Q: The target is phosphohistidine phosphatase SixA from Ignavibacteria.

Target sequence: MLNIYLIRHGDAEKSSEKKDFDRELTPHGKTVTHDAVLYWKRLIKSLDYIITSPYKRAFQTAEIMAAAFGLKNEIITDKKLSPGSRVDDIIEIVKSYNSNNIALVGHQPDMGEHISSLISASEVMVEFKKSSIAKISFGNRVRHGKGNLEFLIPAEIFIK

Starting minibinder: SNLYKDPTTFKGKLYNLLLAARDKLKKGDGEPRSVIHDVADDVAEAPPKEFKKIVDDVAAEAVKEGDPILTKIFKNISQGFFAAHAGEAAQ

Predicted complex (target, then binder):
Amino acid sequence: MLNIYLIRHGDAEKSSEKKDFDRELTPHGKTVTHDAVLYWKRLIKSLDYIITSPYKRAFQTAEIMAAAFGLKNEIITDKKLSPGSRVDDIIEIVKSYNSNNIALVGHQPDMGEHISSLISASEVMVEFKKSSIAKISFGNRVRHGKGNLEFLIPAEIFIK
Amino acid sequence: SNLYKDPTTFKGKLYNLLLAARDKLKKGDGEPRSVIHDVADDVAEAPPKEFKKIVDDVAAEAVKEGDPILTKIFKNISQGFFAAHAGEAAQ
Repeated sequence: MLNIYLIRHGDAEKSSEKKDFDRELTPHGKTVTHDAVLYWKRLIKSLDYIITSPYKRAFQTAEIMAAAFGLKNEIITDKKLSPGSRVDDIIEIVKSYNSNNIALVGHQPDMGEHISSLISASEVMVEFKKSSIAKISFGNRVRHGKGNLEFLIPAEIFIK
Repeated sequence: SNLYKDPTTFKGKLYNLLLAARDKLKKGDGEPRSVIHDVADDVAEAPPKEFKKIVDDVAAEAVKEGDPILTKIFKNISQGFFAAHAGEAAQ
């Protein structure tokens, strides 16, 4: 069984003074992401790769996840996860790693669209909030409309 | 002139967020759909009681300024994202 985990980066700085590429997670974004990841670890039994958009806020989200899963210093950046990512980019990434448990960290609205395209032949409205995770499973390979949405967990459950 | 809005009010904060997004899009800084989505999220984080009215007032002012980029950004936010999240159409 092939499992992919789609993650939206946490809350990020709203400053117009930085380039979009360089915007960082806020302290709130780091805290919420950290708390969410601790619960994800109870649900994710095995994780082979964490692959992230090179954008700072996504990379920092991946760092928090990697620390919890013992993958520190093994984070892979892939430009295909940058804002503007298409579902064919997701399929290409997953095929290139030949593994069963892959996490992909990226952006909205892309991630909601990836979820929709992977689980349905028709468009599905997917609300995908900051620091959320979705698990999609496949029998033996990733394909359009053939994924099973196993869970989608919004970080709001962890915010007081 | 209404090109600059007082940031101490919600209306001013909204206008400044729209200006920042426009400036980013003009410079090619960031992907347009992602930039617009981020503004929509920022606006929705703490909506006042008259959120829709305030958003509509700012849109009308942007139209009067004649800035086509601001008008497009606001129309995308108003028609798509906020309507989908504020309405109960999803049931």

A: All structures and binding effects discussed here are computed predictions, not measurements.

Q: I'm worried the binder edits D29→Q/H85→N might wreck binding. Should I be?

A: Yes, binding is predicted to worsen, so the starting design remains our reference, the best so far. Binder loop residue D29 rests against target K19 and D20 and hydrogen-bonds to the D20 backbone, while H85 in helix 4 has no stable contact. Longer, neutral glutamine may spoil the loop's fit, but the variant cannot be placed reliably enough to tell.

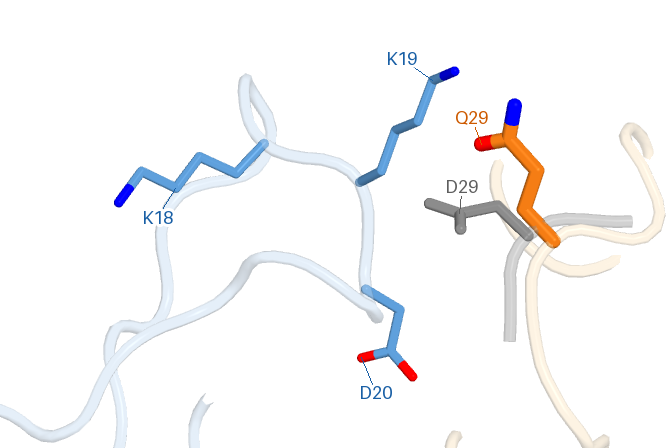
Binder D29→Q with target K18, K19 and D20, showing the old side chain in gray, the new in orange and target residues in blue. In every panel, a dashed line is a polar contact in that particular model; the text goes by what most predictions agree on, which may be fewer bonds.

Q: Compared with the reference, does E31→P/R33→N improve binding?

A: No, predicted binding declines. In binder helix 2, E31 lies against target P83 and G84, and R33 meets target P109 and forms a salt bridge with E113. The variant's placement is uncertain, but asparagine cannot supply that positive charge, and proline may constrain the backbone unfavorably.

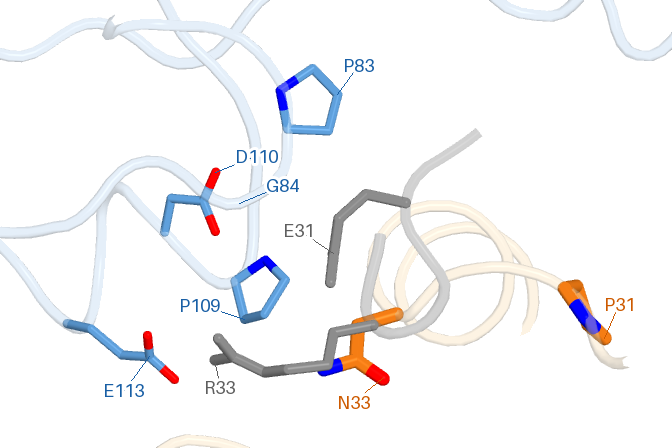
Binder E31→P/R33→N with target P83, G84, P109 and E113.

Q: Does V35→I/H37→Q disrupt association with the target?

A: No, predicted association is strongly promoted, and this becomes the reference. In helix 2, I35 reaches target D20, where valine had no stable contact. Binder Q37 keeps histidine's contact with target Q108 but gives up P109.

The binder also shifts. Its K5 and K27 form salt bridges with target E127 and E113 respectively, and its R22 meets target P109. Its K24 releases the target K18 backbone, and its D29 loses contact with K19 and the hydrogen bond to D20. The benefit may come from this reseating.

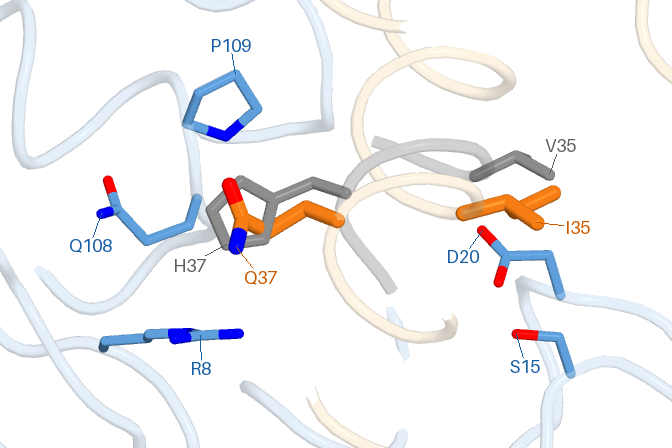
Binder V35→I/H37→Q with target D20, Q108 and P109.

Q: If we swap in D57→G/E61→R, does the binder hold on any differently?

A: Yes, it is predicted to hold on far better, and both edits join the reference. In helix 3, position 57 only grazes target S16 before and after. Binder R61 keeps glutamate's contact with S16, reaches target K18 and hydrogen-bonds to the S16 and E17 backbone. Arginine can donate hydrogen bonds to backbone carbonyls as glutamate cannot, a plausible benefit, though neither edit appears alone. Binder E45 also gains a salt bridge with target K130, which binder D41 stops touching.

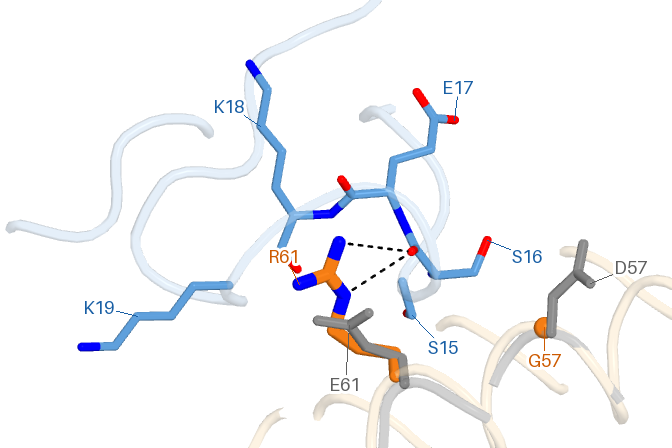
Binder D57→G/E61→R with target S16, E17 and K18.

Q: Should I worry that N2→F/V39→P might wreck binding?

A: Yes, binding is predicted to worsen greatly. Binder loop residue N2 only brushes target M125, as binder V39 does target S15. No dependable bound arrangement emerges for the variant. Proline may distort helix 2, which carries much of the interface, though the bulky phenylalanine could contribute.

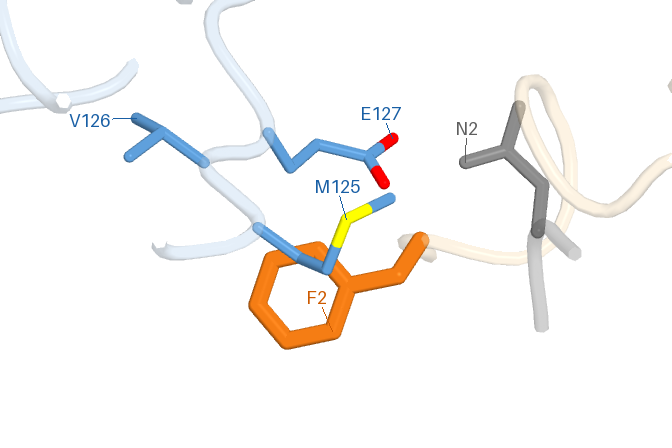
Binder N2→F with target M125, V126 and E127.

Q: Does the S1→T/V39→I variant bind better than the reference?

A: No, predicted binding declines. The binder's first residue has no lasting contact either way, and I39 skims target S15 as valine does. Elsewhere, binder D38 and E45 lose their respective salt bridges to target R57 and K130, while binder D41 gains contact with K130. Those losses may matter, but the local contacts don't explain them.

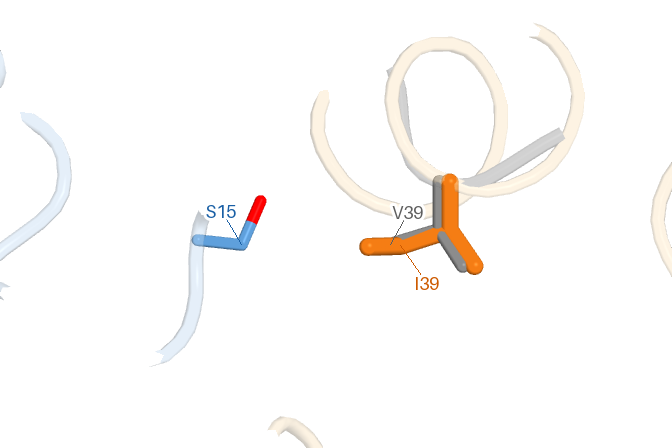
Binder V39→I with target S15.

Q: Does Y15→I/D38→E disrupt association?

A: Yes, modelled association weakens. Binder D38, in helix 2, forms salt bridges with target R8, R23 and R57. Glutamate keeps the charge but loses R8, suggesting that this arginine cluster suits the shorter acid. However, position 15 in helix 1 also loses a faint contact with target E127, and the bridge from binder E45 to target K130 disappears.

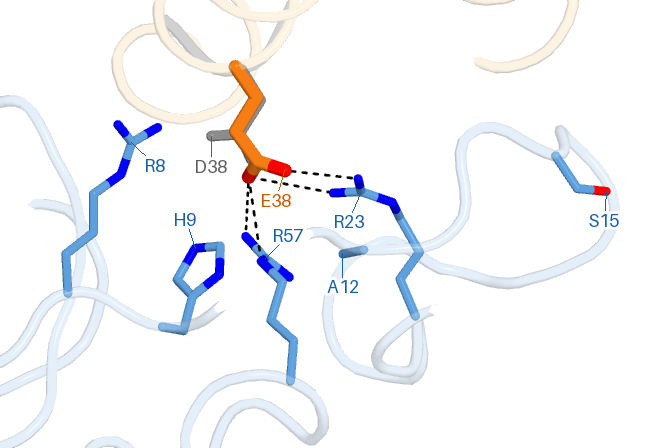
Binder D38→E with target R8, R23 and R57.

Q: With E31→A/D41→Y swapped in, does the binder's hold change?

A: Yes, it is predicted to loosen greatly. In the reference, binder E31 lies against target D20 and hydrogen-bonds to Y55, whereas alanine hardly reaches them. Further along helix 2, Y41 contacts target R8 and K130 and hydrogen-bonds to E127, but sacrifices aspartate's salt bridge to R8. Binder D38 and E45 also lose their bridges to target R57 and K130. Tyrosine's contacts apparently cannot offset all these losses.

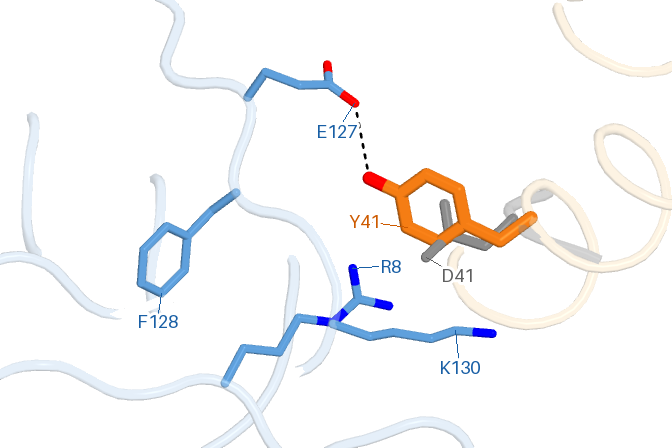
Binder D41→Y with target R8, E127 and K130.

Q: I'm concerned K27→W/E31→Y might damage binding. Should I be?

A: Yes, binding is expected to worsen. Binder loop position 27 trades its salt bridge with target E113 for contact with R86. Binder Y31 stays against target D20 and removes the charge repulsion there, but loses the hydrogen bond to Y55. The lost polar interactions seem worth more than the aromatic packing.

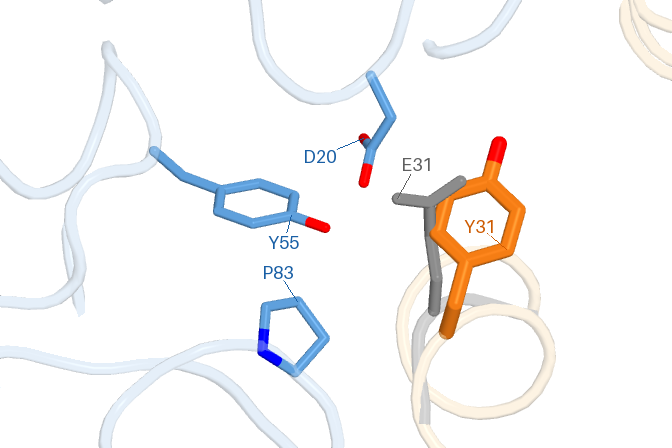
Binder E31→Y with target D20, Y55 and P83.

Q: Against the reference, does N2→A/I35→V improve binding?

A: No, predicted binding is on a par, and the reference stays. Binder position 2 loses its glancing contact with target M125, and V35 now reaches target D20 just as isoleucine does. Since restoring valine costs little here, H37→Q probably drove the earlier gain, although the accompanying N2→A leaves some doubt.

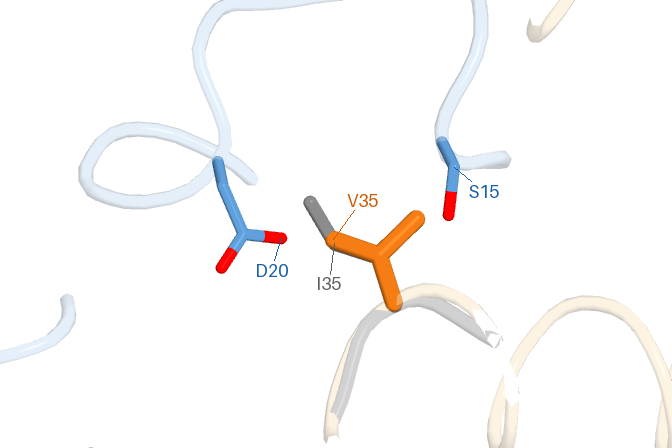
Binder I35→V with target S15 and D20.

Q: Does D41→T/R61→Y disrupt the binder's association?

A: Yes, predicted association is severely disrupted. Threonine lacks the charge that pairs binder D41 with target R8, and tyrosine is unlikely to reproduce the hydrogen bonds from binder R61 to the target S16 and E17 backbone. Either could be responsible, as the variant's own contacts are unresolved.

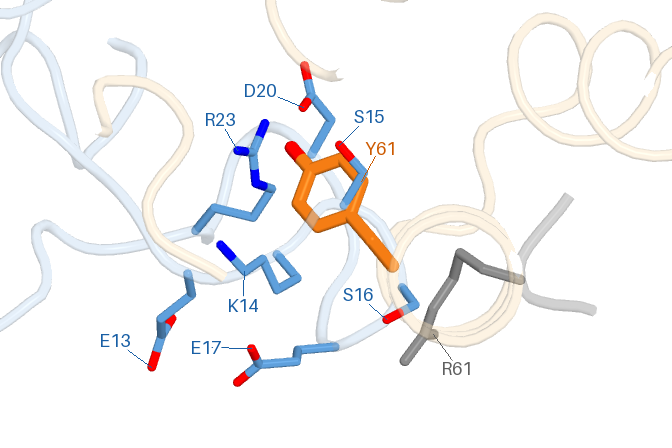
Binder R61→Y, overlaid on the reference's pose, with target residues including S15, S16 and E17.

Q: If we swap in R22→W/Q37→W, does the binder hold on differently?

A: Yes, its predicted hold is far weaker. Binder R22 in helix 1 and Q37 in helix 2 sit against neighboring target residues, P109 and Q108. Tryptophans may overcrowd this patch, though there is no trustworthy placement to confirm it.

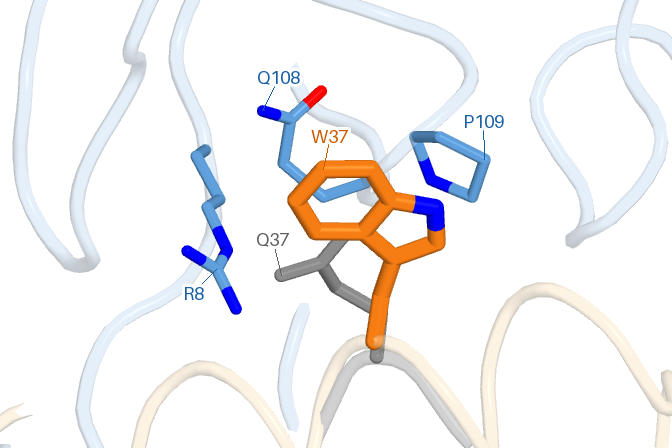
Binder Q37→W with target R8, Q108 and P109.

Q: Is there reason to fear that K27→R/E31→D might wreck binding?

A: Yes, binding is predicted to worsen sharply, although both charges are preserved. The new contacts are uncertain. Aspartate may be too short for the hydrogen bond binder E31 makes with target Y55, and arginine may meet target E113 less well than lysine.

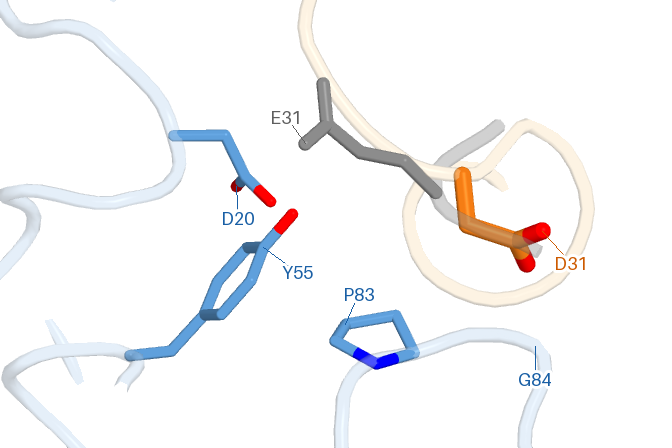
Binder E31→D with target D20, Y55, P83 and G84.

Q: Does G28→H/D42→F bind better than the reference?

A: No, predicted binding declines steeply. In helix 2, F42 still lies against target K14 but loses aspartate's salt bridge to it, and binder loop position 28 stops grazing target R86. The bond from binder E31 to target Y55 and the bridge from binder E45 to target K130 also vanish. New contact between binder I54 and target K14 seems poor compensation.

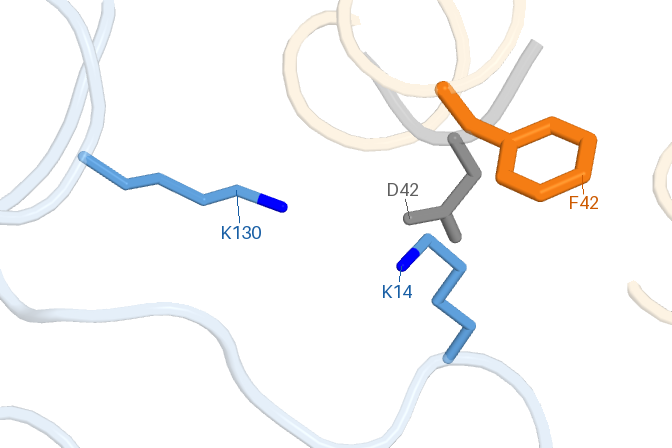
Binder D42→F with target K14 and K130.

Q: Does E45→F/E65→I disrupt association with the target?

A: Yes, modelled association is badly disrupted. In helix 2, position 45 exchanges its salt bridge to target K130 for packing against K129 and E156. In helix 3, position 65 merely moves a light touch from target K19 to K18. Binder D38 also loses its bridge to target R57, and binder R61 its bond to target E17 and packing against K18, so the cost may be spread across the interface.

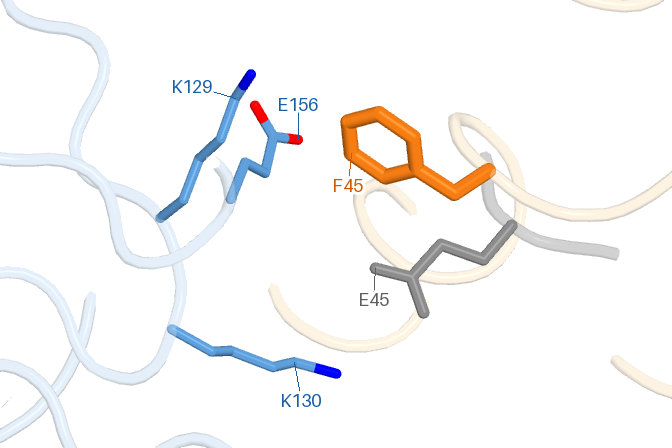
Binder E45→F with target K129, K130 and E156.

Q: With G30→Y/V58→R, does the binder hold on any differently?

A: Yes, it is predicted to lose much of its hold. Binder V58, in helix 3, only brushes target S15 and S16, while arginine brings a probably repulsive positive charge near target R23. In helix 2, Y30 loses glycine's light contact with target P83 and G84, and neighboring E31 leaves target D20 and Y55. Binder K27 gains contacts with target S85, R86 and D110, apparently too little to compensate.

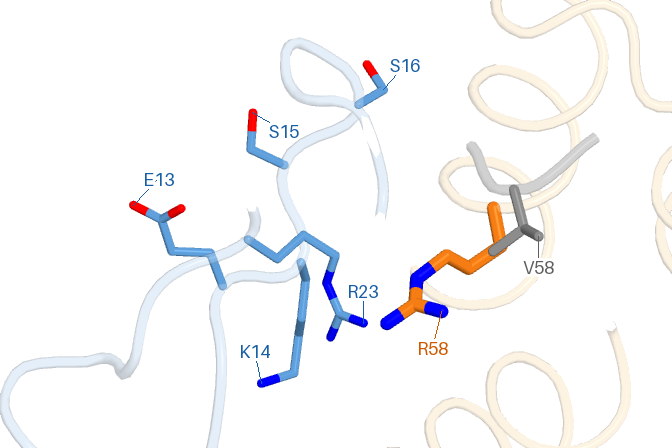
Binder V58→R with target S15, S16 and R23.

Q: Which design is best overall?

A: The one carrying V35→I/H37→Q/D57→G/E61→R. It is predicted to bind far better than the start, with a confidently modelled interface.

Its sequence: SNLYKDPTTFKGKLYNLLLAARDKLKKGDGEPRSIIQDVADDVAEAPPKEFKKIVDGVAARAVKEGDPILTKIFKNISQGFFAAHAGEAAQ

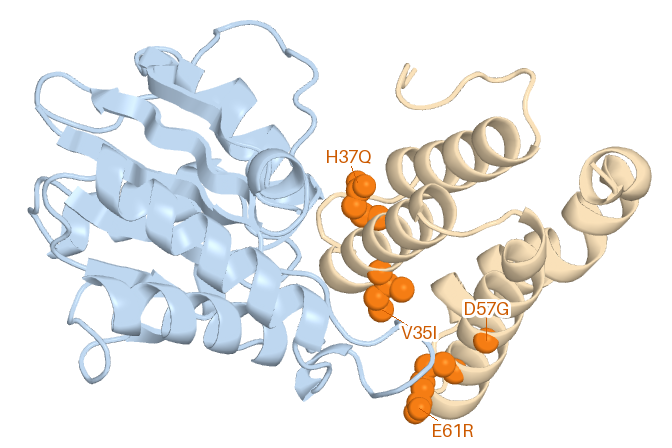
The final complex, with the target pale blue, the binder pale orange and side chains that differ from the start as orange spheres.

Q: What does this target want from a binder?

A: The predictions favor an acidic helix 2 facing the target's basic residues: binder D38 against target R8, R23 and R57, D41 against R8, D42 against K14, and E45 against K130. They also favor glutamate at binder position 31, long enough to bond with target Y55, and positive binder K27 and R33 opposite target E113.

Around those charges, binder S34 hydrogen-bonds to the target Q108 backbone, binder Q37 fits against Q108, and binder R22 rests on target P109. Binder position 35 accepts valine or isoleucine, and arginine at 61 offers hydrogen-bond donors to the target S16 and E17 backbone.

Because the edits come in pairs, individual preferences remain inferences. Still, the predictions argue against trading salt bridges for aromatic bulk, putting proline in helix 2, crowding target Q108 and P109, placing positive charge near target R23, or assuming that side chains of equal charge are interchangeable.